# Side-chain replacements in a minibinder against ribonuclease P protein

The target is the ribonuclease P protein component from Chromatiaceae.

Target sequence: MKQFGFTRLMRLVDPGDFKQIFAAGERVSSKAFTVLYHSNSLEYPRLGMAIPRKHFSRAVDRNRIKRLVRESFRQRQQVLGGRDLVVLSKPGINRHPNSDLLRCLERQWIGLVKQCSDS

Starting binder sequence: MFEEAFKFLDENGIEFDFKSSIENPKKVADMFNGFYLFLKAELKLAEASAEKDEELIEDYKTYGEKAEELAKAFFEAWKKNQ

Predicted starting complex, target first:
Amino acid sequence: MKQFGFTRLMRLVDPGDFKQIFAAGERVSSKAFTVLYHSNSLEYPRLGMAIPRKHFSRAVDRNRIKRLVRESFRQRQQVLGGRDLVVLSKPGINRHPNSDLLRCLERQWIGLVKQCSDS
Amino acid sequence: MFEEAFKFLDENGIEFDFKSSIENPKKVADMFNGFYLFLKAELKLAEASAEKDEELIEDYKTYGEKAEELAKAFFEAWKKNQ
């Protein structure tokens, strides 16, 4: 088994976990995404998403954004640590090239880690 | 009903394992209420922004109203079984 487990272990799927993040989570925002996060008691991060259909005219674009978020999250697992996260897309996200969206996410991952370090 | 909740989650792209968590309507009510309160807070921030994003503001209002409605529906379902 990989050190961080299978992809399904890293998916945020329980309503209680979503509730905790929505109610008590900290936020880091950009023009493309809002990222909510909350400490968990695990040794690995988990990811949930809220990527509304209305932000995209085509399903393929929505799926591309979902894949982009998952891949960025996967590459940053060590940095994200024991946190549950929800990534929410903003309107107009489809106007940005993938490179800009990845840059937004990377800055947001770094930003949320610094917020925890500064406390 | 669960059908409306499934539709709302699907429309918002929330990857939620409803089948494994559905046996506790209070838990679902609490999640939707949390989402409602989050959207309400985000709405206040968006309305106070110097560069207002009217599309974002409308999203938060619409999703917030539906999230609140679903929270009440699941809470009432839980109450009927007490």
């Amino acid at each position: 088994m990989k050190q961080f487990g299978f992809t399904r272990l890293m998916r945020l799927v329980d309503p209680g976990d979503f509730k905790q993040i929505f109610a008590a989570g900290e936020r880091v925002s950009s023009k493309a995404f809002t990222v909510l996060y909350h400490s968990n008691s695990l040794e690995y991060p988990r990811l949930g998403m809220a990527i509304p259909r209305k932000h995209f005219s085509r399903a393929v674009d929505r799926n591309r954004i979902k894949r982009l978020v998952r891949e960025s999250f996967r590459q940053r697992q060590q940095v994200l640590g024991g946190r549950d996260l929800v990534v929410l897309s903003k309107p107009g996200i489809n106007r940005h090239p993938n490179s800009d969206l990845l840059r937004c996410l990377e800055r947001q991952w770094i930003g949320l880690v610094k917020q925890c370090s500064d406390s | 009903m669960f059908e409306e909740a499934f539709k709302f989650l699907d429309e918002n792209g929330i990857e939620f394992d409803f089948k494994s968590s559905i046996e506790n309507p209070k838990k679902v009510a609490d999640m939707f209420n949390g989402f409602y309160l989050f959207l309400k807070a985000e709405l206040k921030l968006a309305e106070a922004s110097a560069e207002k994003d009217e599309e974002l503001i409308e999203d938060y209002k619409t999703y917030g109203e539906k999230a609140e409605e679903l929270a009440k529906a699941f809470f009432e379902a839980w109450k009927k079984n007490q």

All structures and binding changes described here are computational predictions, not measurements.

## 1. Glutamate in place of Asp30

Carrying glutamate in place of binder Asp30, the modelled complex appears about as stable as the starting one. Either acid rests against target Lys19, so the extra methylene seems to add little. The starting sequence remains the working design, the reference for each mutant until one surpasses it.

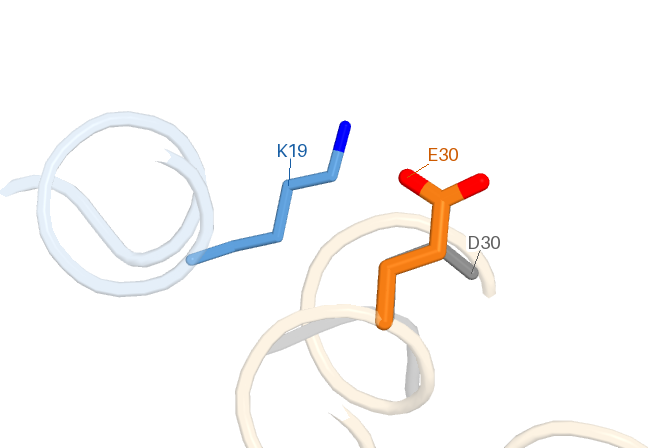
Glutamate (orange) in place of binder Asp30 (gray), beside target Lys19 (blue). Throughout, dashed lines are the polar contacts of just the one model drawn; a bond that most other predictions lack is treated as absent in the text.

## 2. Arginine in place of Leu45

With arginine in place of Leu45, the binder is predicted to bind more avidly. Leucine, in helix 3, only grazes target Arg27, whereas arginine lies against it. Both side chains are positive, but guanidinium groups can stack, and the added contact may outweigh their repulsion. Arg45 enters the working design.

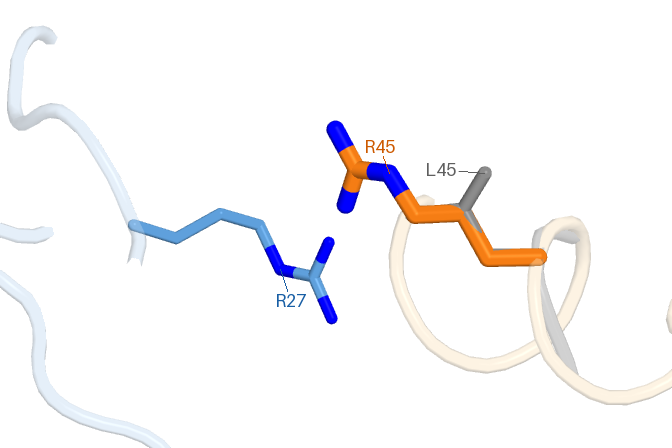
Arginine in place of binder Leu45, beside target Arg27.

## 3. Glutamate in place of Ser49

The computed outcome for glutamate in place of Ser49, relative to the working design, is a wash. Neither residue makes a lasting contact with the target from this binder loop, and serine stays.

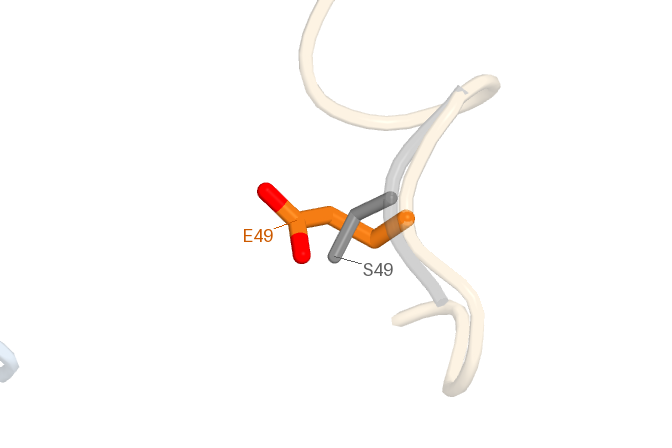
Glutamate in place of binder Ser49, with no target residue near enough to draw.

## 4. Alanine in place of Gly34

Alanine in place of Gly34 yields a binder predicted to be tighter. Glycine hardly reaches target Phe22, while alanine nestles against target Lys19, Phe22 and Ala23. Its methyl group probably fills a small gap, and may also steady helix 3, since alanine favors helices more than glycine does. Ala34 is carried forward.

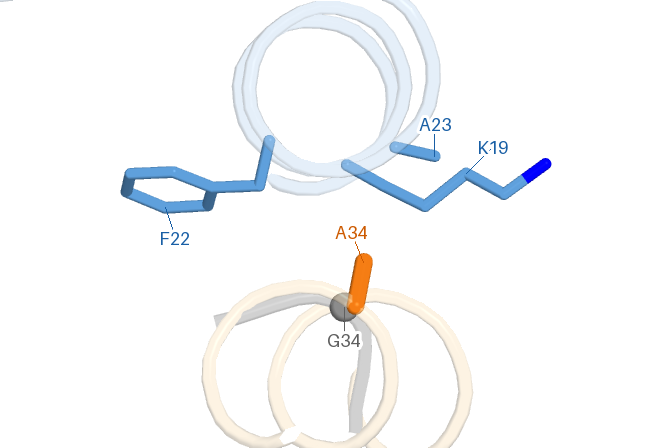
Alanine in place of binder Gly34, with target Lys19, Phe22 and Ala23.

## 5. Tryptophan in place of Met31

The replacement is tryptophan in place of Met31, and the binder's modelled hold becomes looser. Both residues reach from helix 3 to target Pro15, Phe18, Lys19 and Phe22, but the surroundings change. Binder Lys27 loses its salt bridge to target Asp14, binder Ala34 leaves target Ala23, and binder Glu15 trades target Arg11 for Lys66. The rigid indole may displace neighbors that flexible methionine accommodates. Met31 stays.

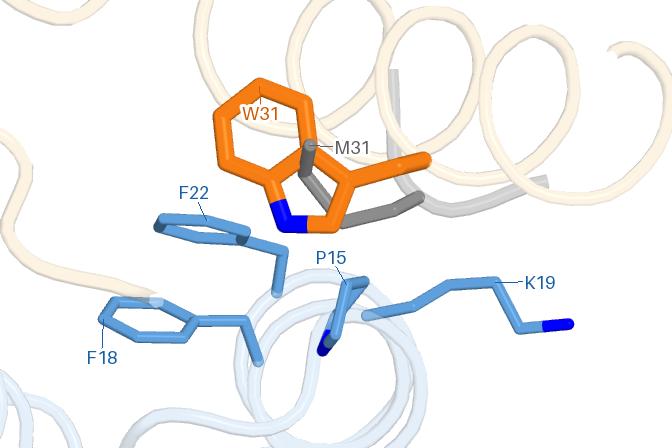
Tryptophan in place of binder Met31, with target Pro15, Phe18, Lys19 and Phe22.

## 6. Aspartate in place of Glu11

For aspartate in place of binder Glu11, predicted binding holds. This helix 1 position keeps its main-chain hydrogen bond with target Arg53, adding a salt bridge to that residue and a backbone hydrogen bond to target Arg62. The new contacts bring no evident benefit, and Glu11 is retained.

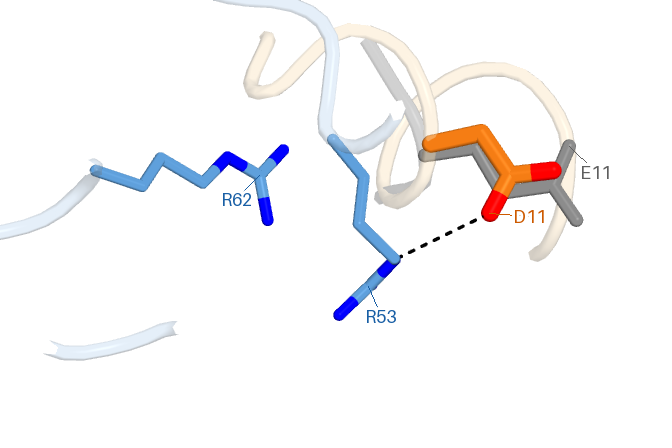
Aspartate in place of binder Glu11, with target Arg53 and Arg62.

## 7. Glutamate in place of Asp59

Carrying glutamate in place of binder Asp59, the complex is computed to be about as stable as before. From helix 4, both acids hydrogen-bond to target His55. Glutamate gives up the salt bridge and packing with target Lys54 but leans on His55, apparently an even exchange. Asp59 stays.

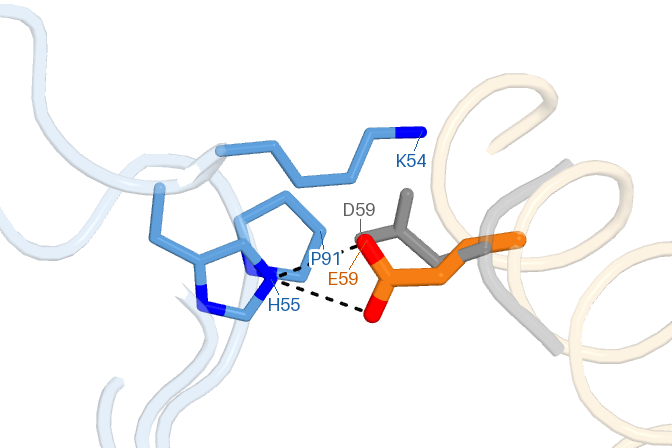
Glutamate in place of binder Asp59, with target Lys54, His55 and Pro91.

## 8. Replacements at Phe35, Glu42 and Leu56

With glutamate in place of Phe35, tyrosine in place of Glu42 and isoleucine in place of Leu56, the binder is expected to bind far less avidly. The original residues meet target Phe22, Arg27 and Pro91, respectively, but the mutant cannot be placed reliably on the target. A charge facing the Phe22 ring and a lost salt bridge to Arg27 are plausible costs, although the replacements cannot be judged separately. None is kept.

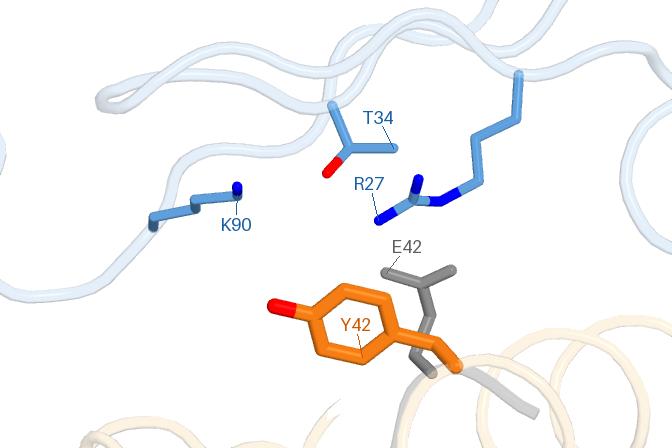
Tyrosine in place of binder Glu42, overlaid on the working design's pose, with target Arg27, Thr34 and Lys90.

## 9. Aspartate in place of Glu42

The predicted outcome for aspartate in place of binder Glu42 is neither gain nor loss. The shorter acid no longer lies along target Arg27 but preserves the salt bridge, which may be what matters here. Binder Phe38 also slips off target Leu88 without apparent cost. Glu42 remains.

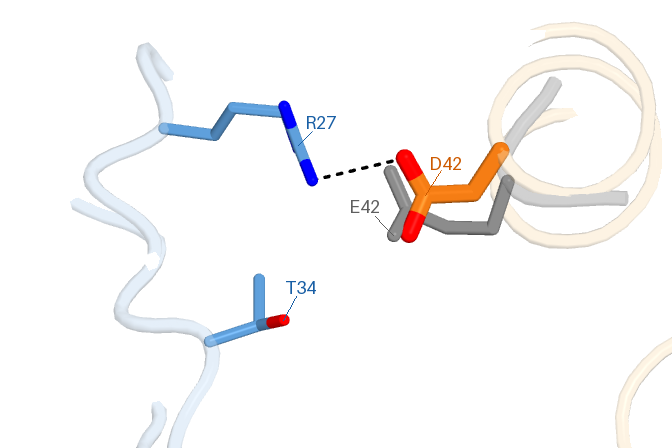
Aspartate in place of binder Glu42, with target Arg27 and Thr34.

## 10. Glutamine in place of Asp53

Glutamine in place of Asp53 yields a binder modelled as equivalent to the working design. The loop aspartate only brushes target Pro91, and glutamine finds no consistent partner. Binder Glu15 loses its salt bridge to target Arg11, suggesting that this pair is dispensable. Asp53 stays.

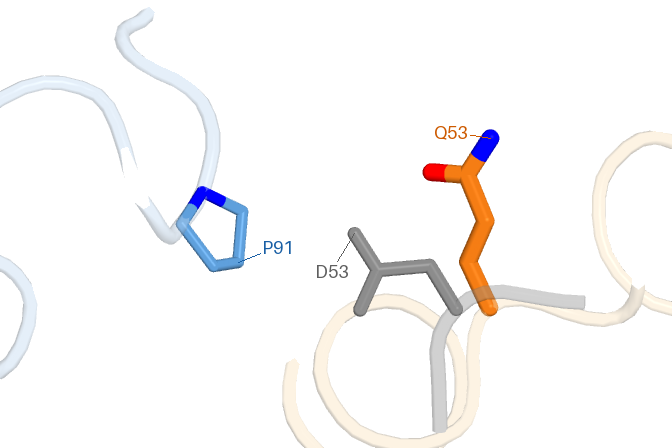
Glutamine in place of binder Asp53, near target Pro91.

## 11. Phenylalanine in place of Gly13

The replacement is phenylalanine in place of Gly13, and the binder's predicted hold becomes tighter. Where the loop glycine skims the surface, phenylalanine settles against target Phe18, Phe22 and Ala50, with a backbone hydrogen bond to target Arg62. Binder Ile14 shifts from target Phe18 and Ala50 to Met49 and Ile51, pairing its backbone with that of Met49, while binder Phe16 leaves target Val13. Burial of the ring and rearrangement of the loop may both contribute. Phe13 joins the working design.

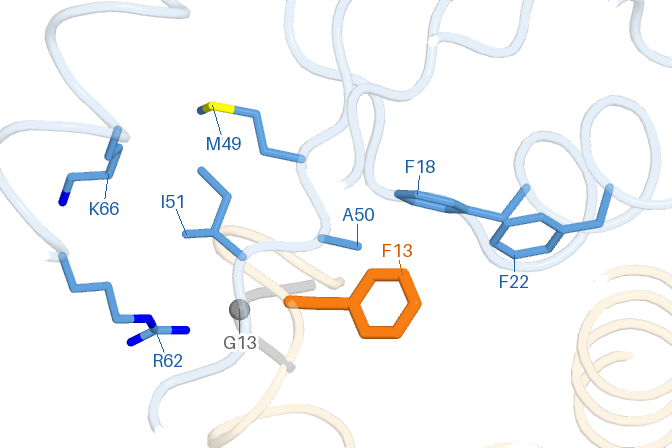
Phenylalanine in place of binder Gly13, with target residues including Phe18, Phe22, Ala50 and Arg62.

## 12. Tryptophan in place of Asp59

For tryptophan in place of binder Asp59, computed binding is essentially unchanged. The indole covers target Pro52, His55 and Pro91, perhaps offsetting the loss of aspartate's salt bridge to target Lys54 and hydrogen bond to His55. Binder Tyr63 also parts from Lys54, and binder Phe13 loses its bond to target Arg62. Aspartate is kept.

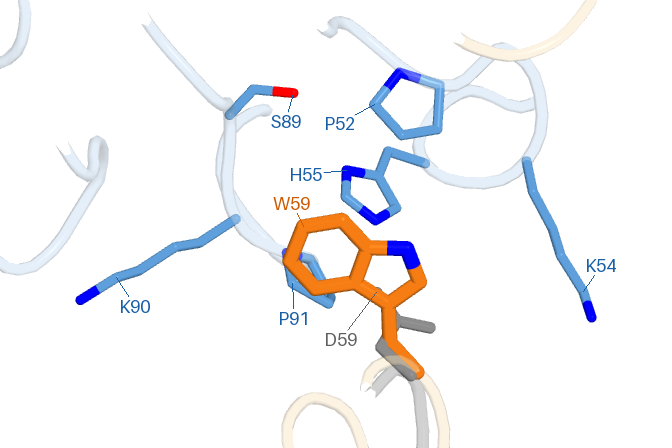
Tryptophan in place of binder Asp59, with target residues including Pro52, Lys54, His55 and Pro91.

## 13. Replacements at Phe13, Met31 and Asp59

With the binder carrying arginine in place of Phe13 and glutamate in place of both Met31 and Asp59, the modelled complex appears far less stable. No dependable binding geometry emerges. Glutamate at position 59 is neutral alone in mutant 7, so suspicion falls on the other replacements, which put charges where nonpolar side chains cover target Phe18 and Phe22. The working design is unchanged.

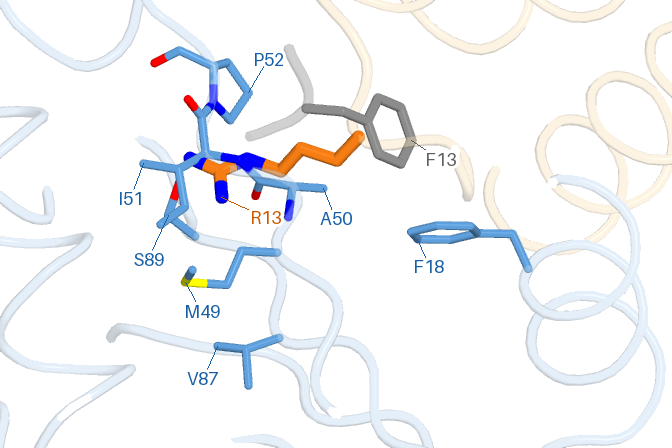
Arginine in place of binder Phe13, overlaid on the working design's pose, with target residues including Phe18, Met49 and Ala50.

## 14. Replacements at Glu15, Ala34 and Arg45

With proline in place of Glu15, leucine in place of Ala34 and tryptophan in place of Arg45, the binder is predicted to bind much less avidly. Proline forfeits the salt bridge to target Arg11, leucine keeps target Lys19 and Ala23 but loses Phe22, and tryptophan fails to engage target Arg27. Binder Phe13, Phe16 and Asp17 also lose their links to target Arg62, Phe18 and Val13, respectively. Proline may distort the loop and leucine may be too bulky, but neither is tested alone. The mutant is set aside.

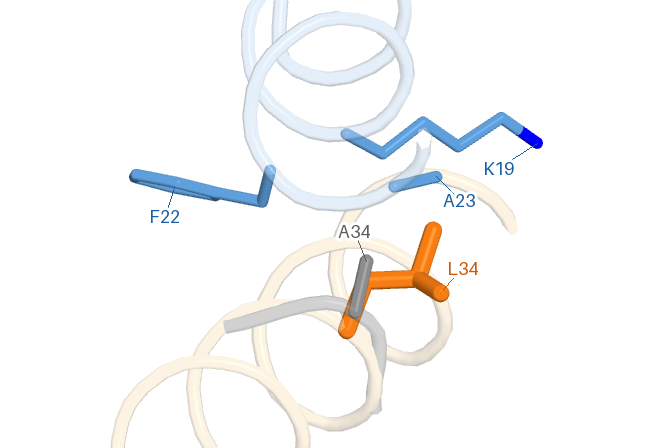
Leucine in place of binder Ala34, with target Lys19, Phe22 and Ala23.

## 15. Replacements at Asp10, Asn12 and Phe16

The computed outcome for a binder with arginine in place of Asp10, leucine in place of Asn12 and methionine in place of Phe16 is a gain. Position 10 exchanges its salt bridge with target Arg53 for a backbone hydrogen bond. Position 12 keeps its main-chain bond to target Ile51 but leaves Pro52, and methionine takes over the packing against target Pro15 and Phe18. Binder Met31 loses target Phe18 and Phe22, and binder Phe13 its bond to target Arg62, so the contacts do not explain the gain. All three replacements are carried forward.

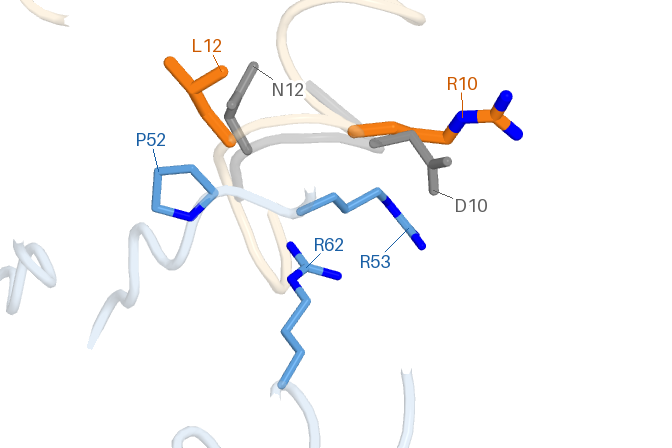
Leucine in place of binder Asn12 and arginine in place of binder Asp10, with target Pro52, Arg53 and Arg62.

## 16. Aspartate in place of Leu12

Aspartate in place of Leu12 yields a binder predicted to be looser. The acid forms a salt bridge with target Arg53, and its main-chain bond moves there from target Ile51. Binder Arg10 loses its bond to Arg53, binder Glu11 bonds to it differently, and binder Phe13 trades target Phe18 for Pro52. The new charge pair may pull the end of helix 1 out of register. Leu12 stays.

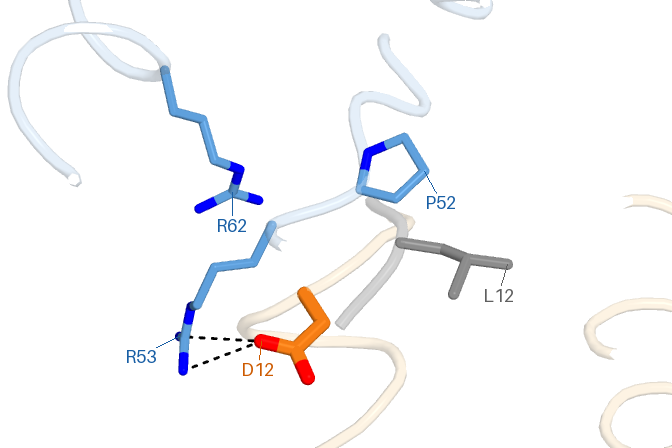
Aspartate in place of binder Leu12, with target Pro52, Arg53 and Arg62.

## 17. Glycine in place of Phe13

The replacement is glycine in place of Phe13, and the binder's computed hold is neither tighter nor looser. The ring's packing against target Phe18, Phe22 and Ala50 disappears, but binder Ile14 returns from target Met49 to Phe18, and binder Leu12 meets target Pro52. These shifts may compensate, suggesting that the benefit in mutant 11 depends on the neighboring sequence. The working design keeps Phe13.

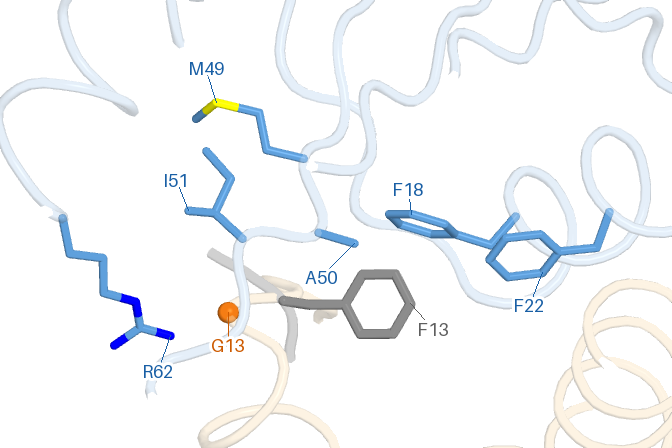
Glycine in place of binder Phe13, with target residues including Phe18, Phe22 and Ala50.

## 18. Serine in place of Phe38

For serine in place of binder Phe38, predicted binding worsens sharply. Phenylalanine extends from helix 3 onto target Phe22, Leu36 and Leu88, whereas the mutant has no trustworthy placement. A small polar side chain presumably leaves this hydrophobic patch uncovered and removes an anchor. Serine is rejected.

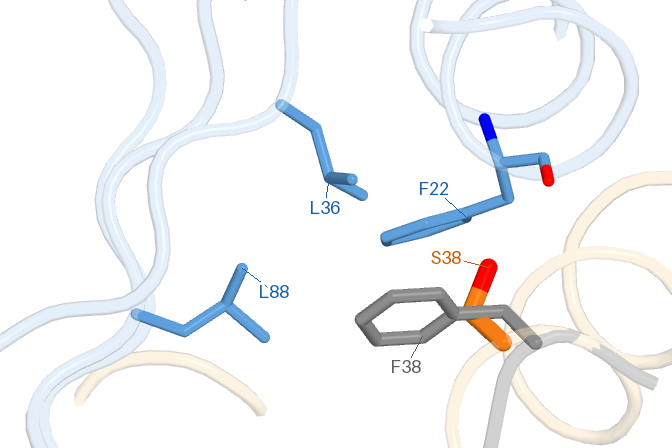
Serine in place of binder Phe38, overlaid on the working design's pose, with target Phe22, Leu36 and Leu88.

## 19. Replacements at Phe13, Ser21 and Phe38

With the binder carrying glycine in place of Phe13, isoleucine in place of Ser21 and tyrosine in place of Phe38, the modelled complex appears more stable. Tyrosine keeps a ring against target Phe22 and Leu36, though not Leu88. Isoleucine, in helix 2, touches target Pro15 more lightly than serine does. Glycine again gives up the ring contacts, while binder Arg10 and Glu11 gain backbone hydrogen bonds to target Arg62 and binder Leu12 reaches target Pro52. Glycine alone is neutral in mutant 17, so the gain probably involves isoleucine, tyrosine or the combination. All three are kept.

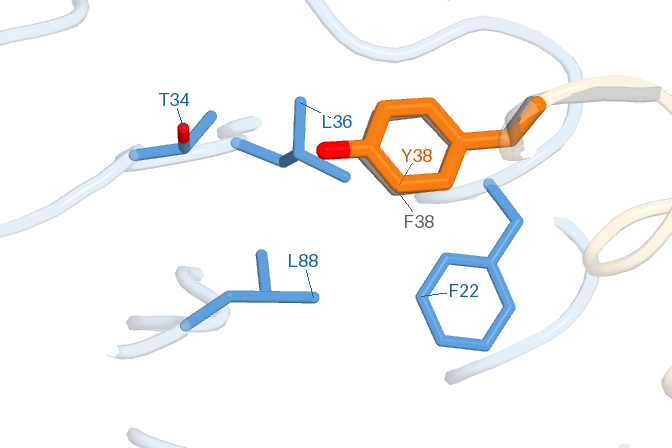
Tyrosine in place of binder Phe38, with target Phe22, Thr34, Leu36 and Leu88.

## The resulting design and the target's preferences

Mutant 19 is the best design overall, with predicted binding far better than that of the starting binder. It differs from the start by Arg10, Leu12, Met16, Ile21, Ala34, Tyr38 and Arg45, and its interface is modelled with confidence.

Final binder sequence: MFEEAFKFLRELGIEMDFKSIIENPKKVADMFNAFYLYLKAELKRAEASAEKDEELIEDYKTYGEKAEELAKAFFEAWKKNQ

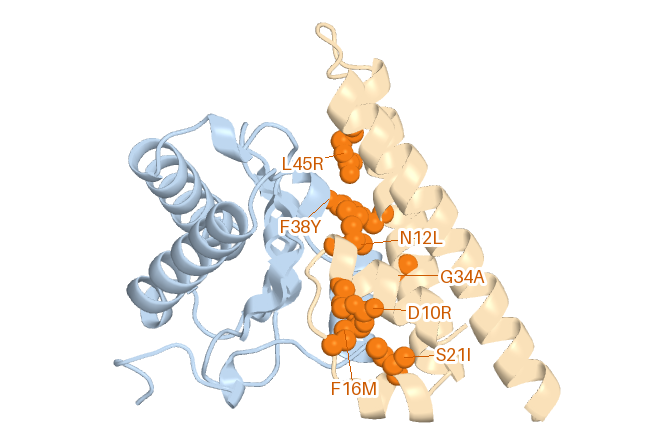
The final complex, with the target pale blue, the binder pale orange and side chains that differ from the start as orange spheres.

The predictions favor a nonpolar face on binder helix 3, fitted to the target surface around Phe18, Phe22 and Leu36. That face has flexible methionine at 31, small alanine at 34, phenylalanine at 35 and, most clearly, an aromatic ring at 38. Beside it, an acid at binder position 42 and arginine at 45 suit target Arg27.

Binder positions 10 to 17 supply backbone hydrogen bonds to target Val13, Ile51, Arg53 and Arg62, with nonpolar side chains at binder positions 12, 14 and 16. Position 13 accepts glycine or phenylalanine, the ring's advantage apparently depending on its neighbors. Binder positions 11, 30, 49, 53 and 59 tolerate the single replacements tried without benefiting from them.

In the binder, the predictions argue against serine at 38, tryptophan at 31 and aspartate at 12, despite the salt bridge that aspartate adds. With less certainty, because the evidence comes from combined replacements, they also disfavor charges at 13, 31 and 35, proline at 15, leucine at 34 and aromatic residues at 42 and 45.